The binder covers a sheet-like surface of a WYL domain-containing protein from Bacillaceae, where exposed hydrophobic side chains lie beside a cluster of basic ones. All structures and binding outcomes here are computed rather than measured.

Target sequence: MERAALAKFVEQQVTIIYMAKDGSLTKRQVKIERINEASVTGYCYLRKQLRTFRMDRILAIQPQRNMWRMSS

Starting nanobody: EVQLVESGGGLVQPGGSLRLSCAASGFTLDDDLMSWVRQAPGKGLEWVSYIWEGGNISNYADSVKGRFTISRDNSKNTLYLQMNSLRAEDTASYYCARIGEYGKRSSVWGQGTLVTVSS

Numbering is sequential along each chain, with no antibody scheme. Initially, the nanobody's CDR3 loop follows the target strand from Leu25 to Lys27, CDR2 meets target Gln62, and the framework covers target Met19, Leu59 and Ala60. Every substitution is made in the binder, on the best design so far, called the parent.

Q: Is Tyr102Asp bad news for predicted binding?

A: No, it is roughly neutral, and the parent stays. In CDR3, tyrosine hydrogen-bonds to target Arg51 and pairs its backbone with that of Lys27. Aspartate gives up these bonds for salt bridges to target Arg28 and Arg47, apparently an even trade.

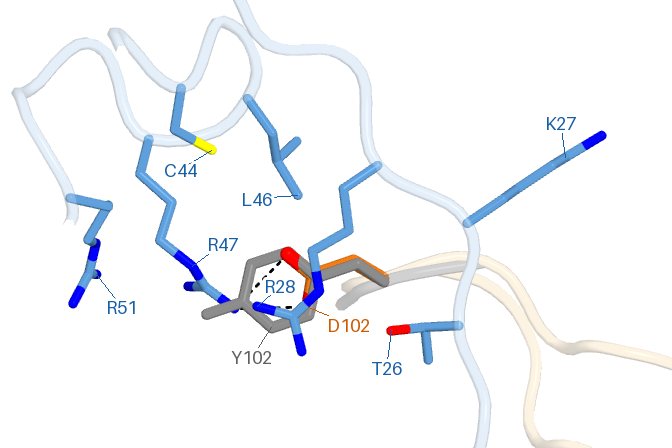
Tyr102Asp, with the old side chain gray, the new one orange, and target residues including Arg28, Arg47 and Arg51 blue. These views use one predicted model apiece and draw its polar contacts as dashes; the discussion ignores those that don't recur across predictions.

Q: How does Arg105Lys stack up against the parent on predicted binding?

A: Roughly level, so it is not kept. Either basic side chain at this CDR3 position only grazes target Thr26. Binder Tyr50 gains a hydrogen bond to target Gln62, without evident benefit.

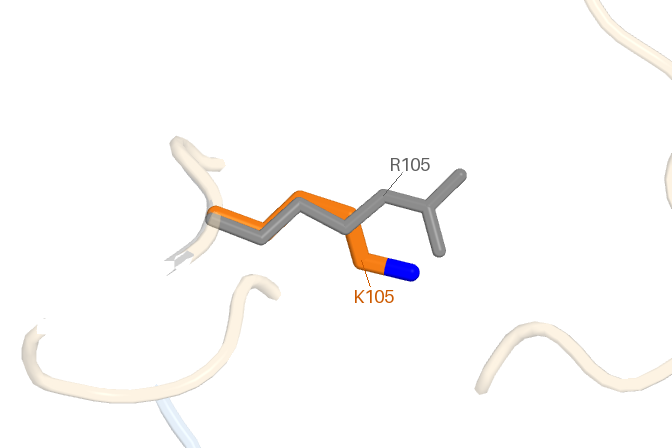
Arg105Lys, with no target residue close enough to draw.

Q: Is Ser107Arg predicted to be affinity-enhancing, affinity-reducing or affinity-neutral?

A: Affinity-reducing, and it is dropped. This CDR3 serine rests against target Leu25 and hydrogen-bonds to its backbone. Arginine may be too long to fit, but the variant cannot be placed reliably on the target.

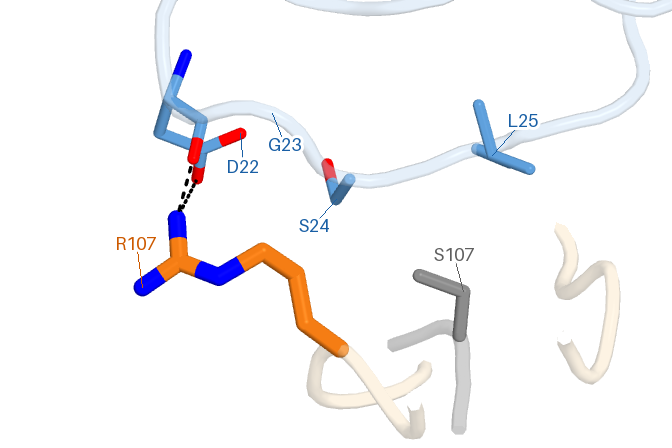
Ser107Arg beside target Asp22 through Leu25.

Q: Would Leu33Ser/Ile99Val/Gly100His/Arg105Glu give the target a stronger partner than the parent?

A: No, a weaker one is predicted, so the parent stays. The parent's Leu33 touches target Lys27, its Ile99 meets Ile17 and Leu25, and its Gly100 bonds to the target backbone. Histidine might disrupt that pairing, but the new arrangement is uncertain and no substitution can be singled out.

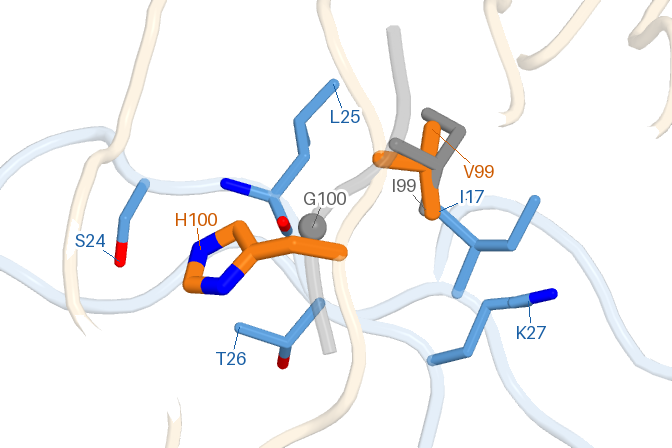
Ile99Val/Gly100His near target Ile17, Leu25 and Lys27.

Q: Does Leu33Gly spell trouble for binding?

A: No, predicted binding rises greatly, making this the new parent. The CDR1 leucine leans on target Lys27, which glycine scarcely reaches. The binder shifts, and its Trp52 gains contact with target Ile17, Ala60 and Ile61. Removing bulk plausibly allows this closer fit, outweighing losses such as binder Leu45's contact with target Met19 and binder Gly100's backbone bond to Leu25.

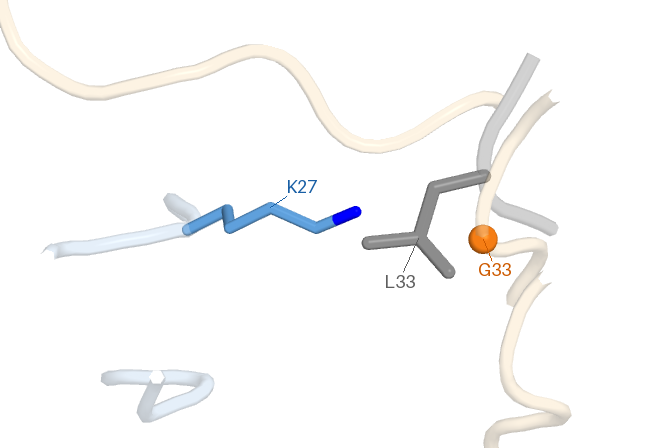
Leu33Gly beside target Lys27.

Q: How does Trp52Ser/Glu53Trp/Gly100Arg/Tyr102Asp compare with the parent on modelled binding?

A: Far behind, and it is discarded. In CDR2 it removes both Trp52's broad hydrophobic contact and Glu53's salt bridge to target Lys27. Either loss could matter, as could crowding at position 100, but no dependable structure emerges to distinguish them.

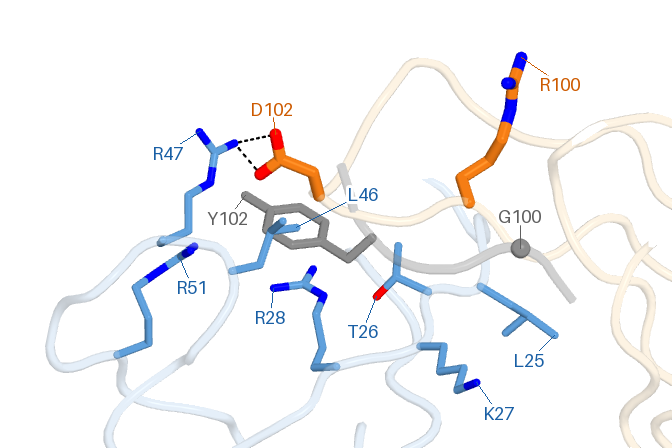
Gly100Arg/Tyr102Asp near target Lys27, Arg28 and Arg47.

Q: Does Asp32Tyr/Ile99Val/Glu101Ile/Tyr102Glu enhance, reduce or preserve predicted affinity?

A: It enhances it, and the whole set is carried forward. Binder Glu102 keeps the backbone bond to target Lys27 and adds salt bridges to Arg28, Arg47 and Arg51. Binder Ile101 lies against target Lys27, Met70 and Ser71, where glutamate makes little contact. Val99 adds target Ile17, while Tyr32 merely brushes target Ser72. Both charge matching and packing may help, but their shares are not separated.

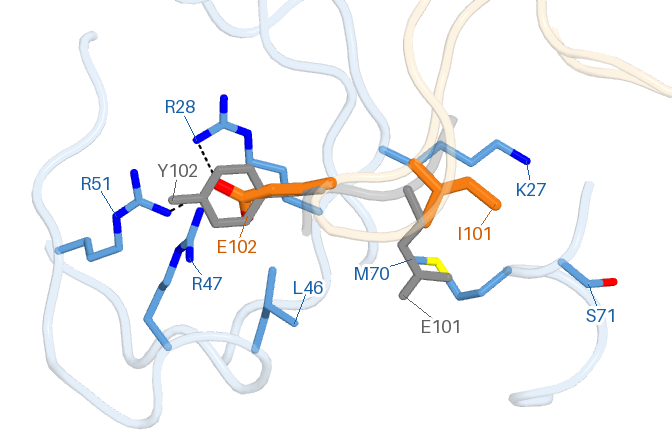
Glu101Ile/Tyr102Glu with target Arg28, Arg47, Arg51 and Met70.

Q: Does Ser35Ala offer the target a stronger partner?

A: Yes, a stronger one is predicted, and it becomes the parent. Both residues at this CDR1 position sit just within reach of target Leu25 and Leu59, so contacts do not explain the gain. Losing a hydroxyl may suit these nonpolar surroundings.

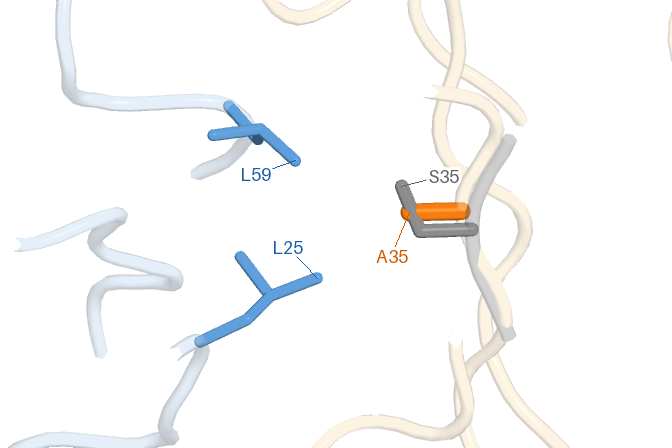
Ser35Ala near target Leu25 and Leu59.

Q: Is Trp52Pro bad news for binding?

A: Yes, predicted binding suffers, so tryptophan stays. Its rings span target Ile17, Ala60, Ile61 and Gln62, whereas proline only skims Gln62. A new hydrogen bond from binder Trp109 to the backbone of target Gly23 apparently cannot compensate.

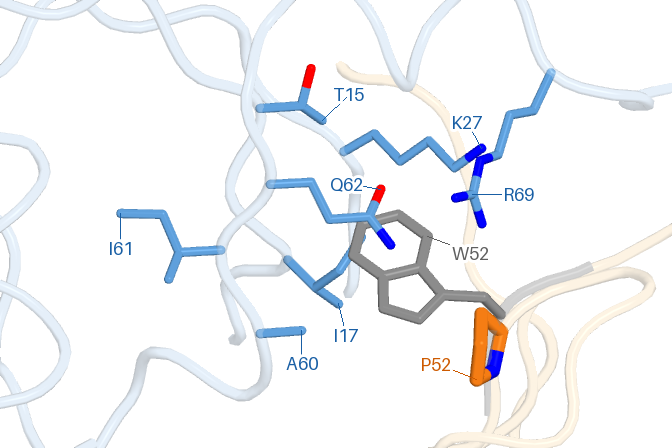
Trp52Pro with target Ile17, Ala60, Ile61 and Gln62.

Q: Where does Val99His stand against the parent on computed binding?

A: Far behind, so valine remains. Histidine still meets target Ile17 and Leu25, but binder Glu102 loses its backbone bond to Lys27, and binder Val37 and Tyr50 leave target Met19 and Leu59, respectively. A polar ring probably fits this hydrophobic spot poorly and unsettles the wider interface.

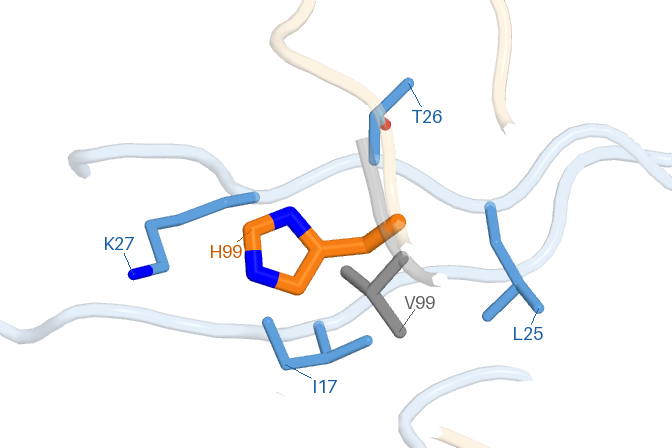
Val99His among target Ile17, Leu25, Thr26 and Lys27.

Q: How should Asn59Leu be categorised for predicted affinity: enhancing, reducing or neutral?

A: Strongly reducing, and it is dropped. The CDR2 asparagine hydrogen-bonds to the backbone of target Leu59. Leucine touches target Ala60 instead, and its side chain cannot make that bond, which likely accounts for the loss.

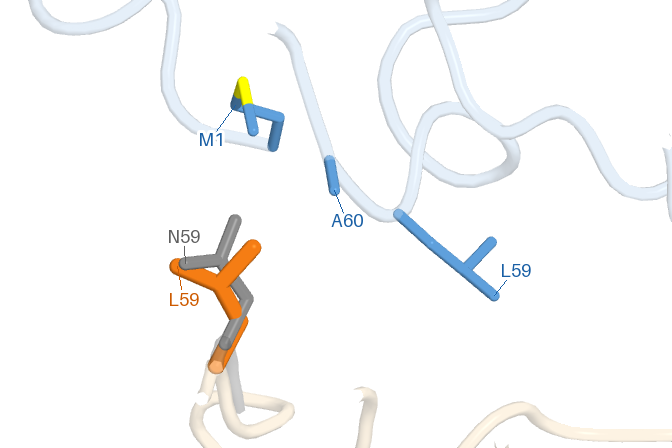
Asn59Leu near target Met1, Leu59 and Ala60.

Q: Would Glu102Tyr make a stronger partner than the parent?

A: No, a roughly equivalent one is predicted, so glutamate stays. Tyrosine replaces the salt bridges with hydrogen bonds to target Arg47 and Arg51 and wider packing that includes Cys44, while keeping the backbone bond. This patch seems to accept either chemistry.

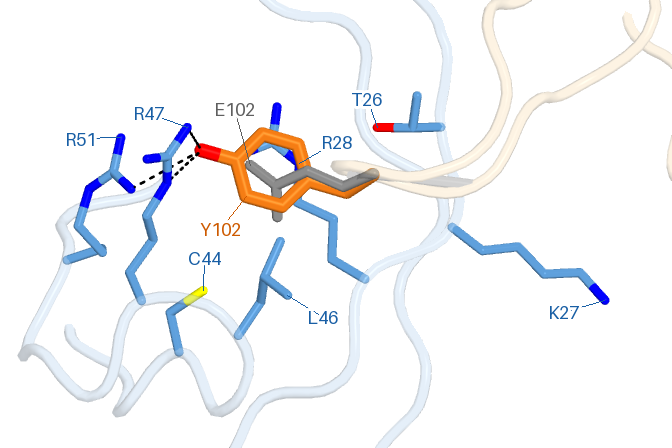
Glu102Tyr with target Arg28, Cys44, Arg47 and Arg51.

Q: Does Trp52Met hurt binding?

A: Yes, modelled binding falls, and the parent stands. Methionine loses tryptophan's contacts with target Ile17, Ala60 and Ile61 and hardly reaches Gln62. Hydrophobicity alone appears insufficient without the broad, flat rings.

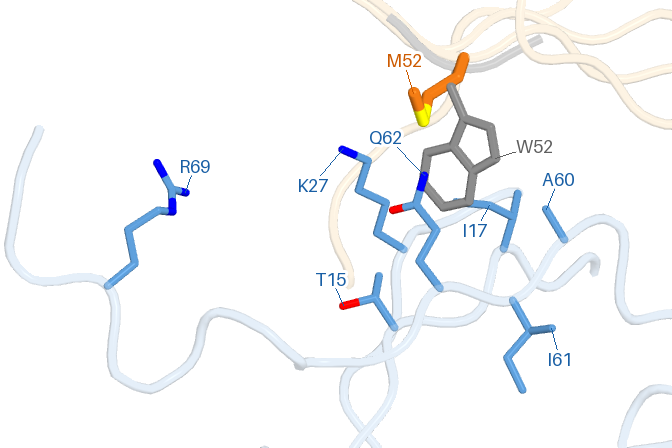
Trp52Met with target Ile17, Ala60, Ile61 and Gln62.

Q: How does Val99Ile/Ile101Arg/Glu102Tyr/Ser106Phe stack up on predicted binding?

A: Far behind the parent, which is retained. No reliable placement is found. Ile99 and Tyr102 both occur in earlier parents, so suspicion falls on Arg101, potentially repelled by target Lys27, or bulky Phe106, though neither is tested alone.

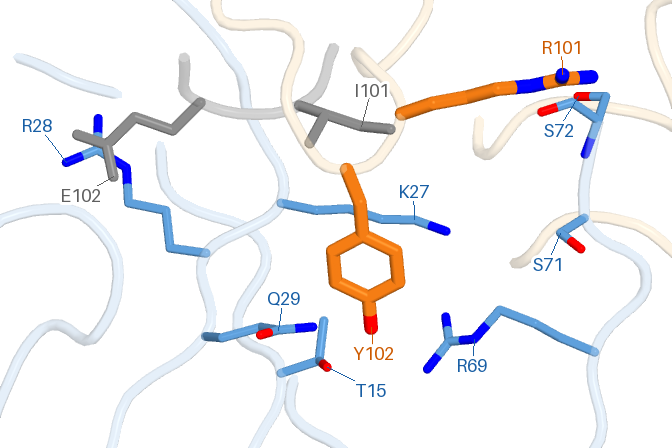
Ile101Arg/Glu102Tyr laid onto the parent's pose, near target Lys27, Arg28 and Gln29.

Q: Is Tyr50Thr/Ile101Val/Gly103Leu/Ser107Leu expected to enhance, reduce or preserve affinity?

A: To reduce it sharply, so it is set aside. In CDR2, Thr50 keeps target Ile17 but lacks tyrosine's reach to Leu59 and Ala60. Binder Leu107 trades the hydrogen bond to target Leu25 for contact with Gly23 and Ser24. Leu103 meets target Leu46, and Val101 stays peripheral. The binder also shifts, breaking its Trp47 hydrogen bond to target Asp56, so blame cannot be assigned to one change.

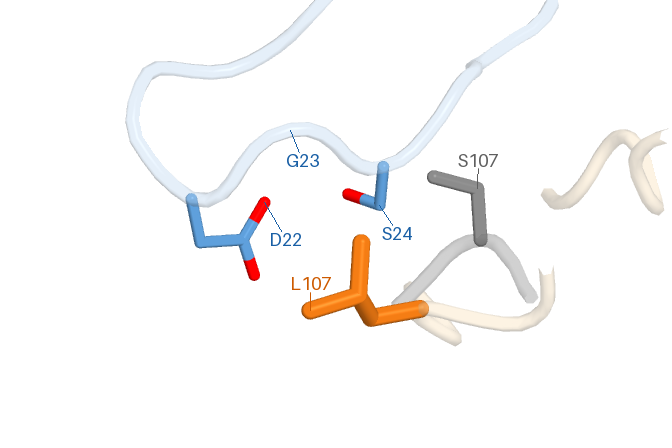
Ser107Leu near target Asp22, Gly23 and Ser24, with the parent laid onto the new pose.

Q: Does Gly103Pro give the target a stronger partner?

A: No, a weaker one is predicted, and glycine stays. Proline presses closer to target Leu46, but binder Glu102 loses that contact and Ser107 loses its hydrogen bond to target Leu25. The rigid ring may bend CDR3 unfavorably, despite new contacts with target Thr26 and Lys27.

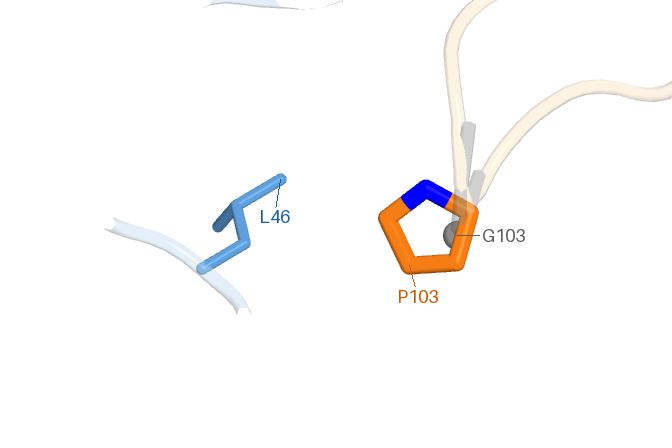
Gly103Pro beside target Leu46.

Q: Is Tyr50Gln/Gly100Asp/Glu102Tyr/Ser107Asp bad news for binding?

A: Yes, predicted binding suffers badly, and the parent stays. The set removes Tyr50's aromatic ring and puts charges at Gly100 and Ser107, both bonded to the target backbone. Any of these could be costly, but the variant's position is too uncertain to tell.

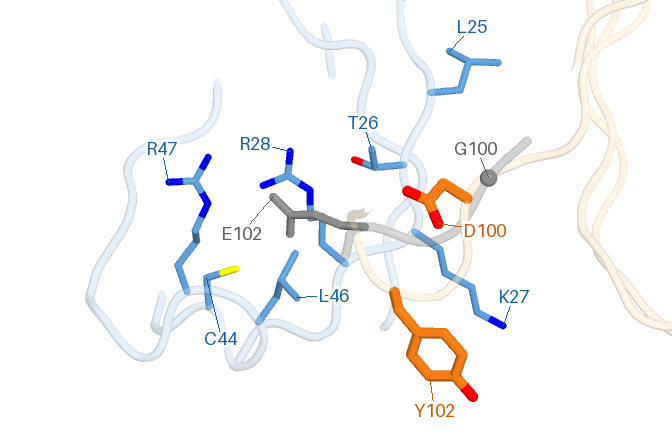
Gly100Asp/Glu102Tyr near target Leu25, Lys27 and Arg47.

Q: How does Gly33Asp/Gly55Ser/Glu102Met/Ser106Arg fare against the parent on predicted binding?

A: Far behind, and it is not kept. Methionine cannot form Glu102's salt bridges to the target arginines, and aspartate restores bulk at position 33. The parent's Gly33, Gly55 and Ser106 make no lasting target contact, and without a trustworthy structure the cause stays open.

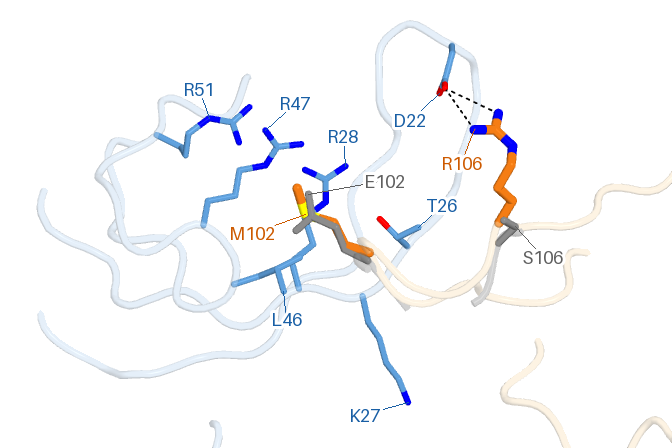
Glu102Met/Ser106Arg with target Asp22, Arg28, Arg47 and Arg51.

The best design from these rounds carries Asp32Tyr/Leu33Gly/Ser35Ala/Ile99Val/Glu101Ile/Tyr102Glu. It is predicted to bind far better than the start, with a confidently modelled interface.

Final sequence: EVQLVESGGGLVQPGGSLRLSCAASGFTLDDYGMAWVRQAPGKGLEWVSYIWEGGNISNYADSVKGRFTISRDNSKNTLYLQMNSLRAEDTASYYCARVGIEGKRSSVWGQGTLVTVSS

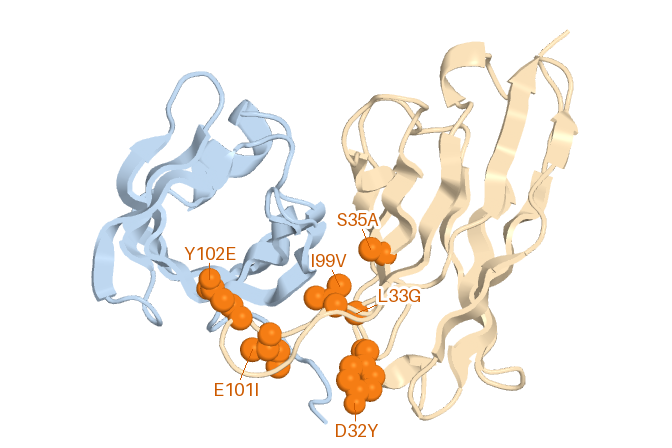
The final complex, with the target pale blue, the binder pale orange and side chains that differ from the start as orange spheres.

The predictions favor a binder whose CDR3 runs closely along the target strand from Leu25 to Lys27. Binder Gly100 and residue 102 supply backbone bonds, small polar Ser107 bonds to target Leu25, and an aliphatic residue such as Val99 covers target Ile17 and Leu25. Facing the target arginines, position 102 does about equally well with an acid or tyrosine.

In CDR2, they favor a broad aromatic, Trp52, over target Ile17, Ala60 and Ile61, and hydrogen-bonding Asn59 at the backbone of target Leu59. Small CDR1 residues, Gly33 and Ala35, help despite making little contact. Binder Tyr50, the Glu53 salt bridge and framework Val37, Leu45 and Trp47 also contribute to the modelled interface, though none is tested alone. The predictions argue against leucine's bulk at binder position 33, smaller replacements for Trp52, leucine at 59, histidine at 99, proline at 103 and arginine at 107.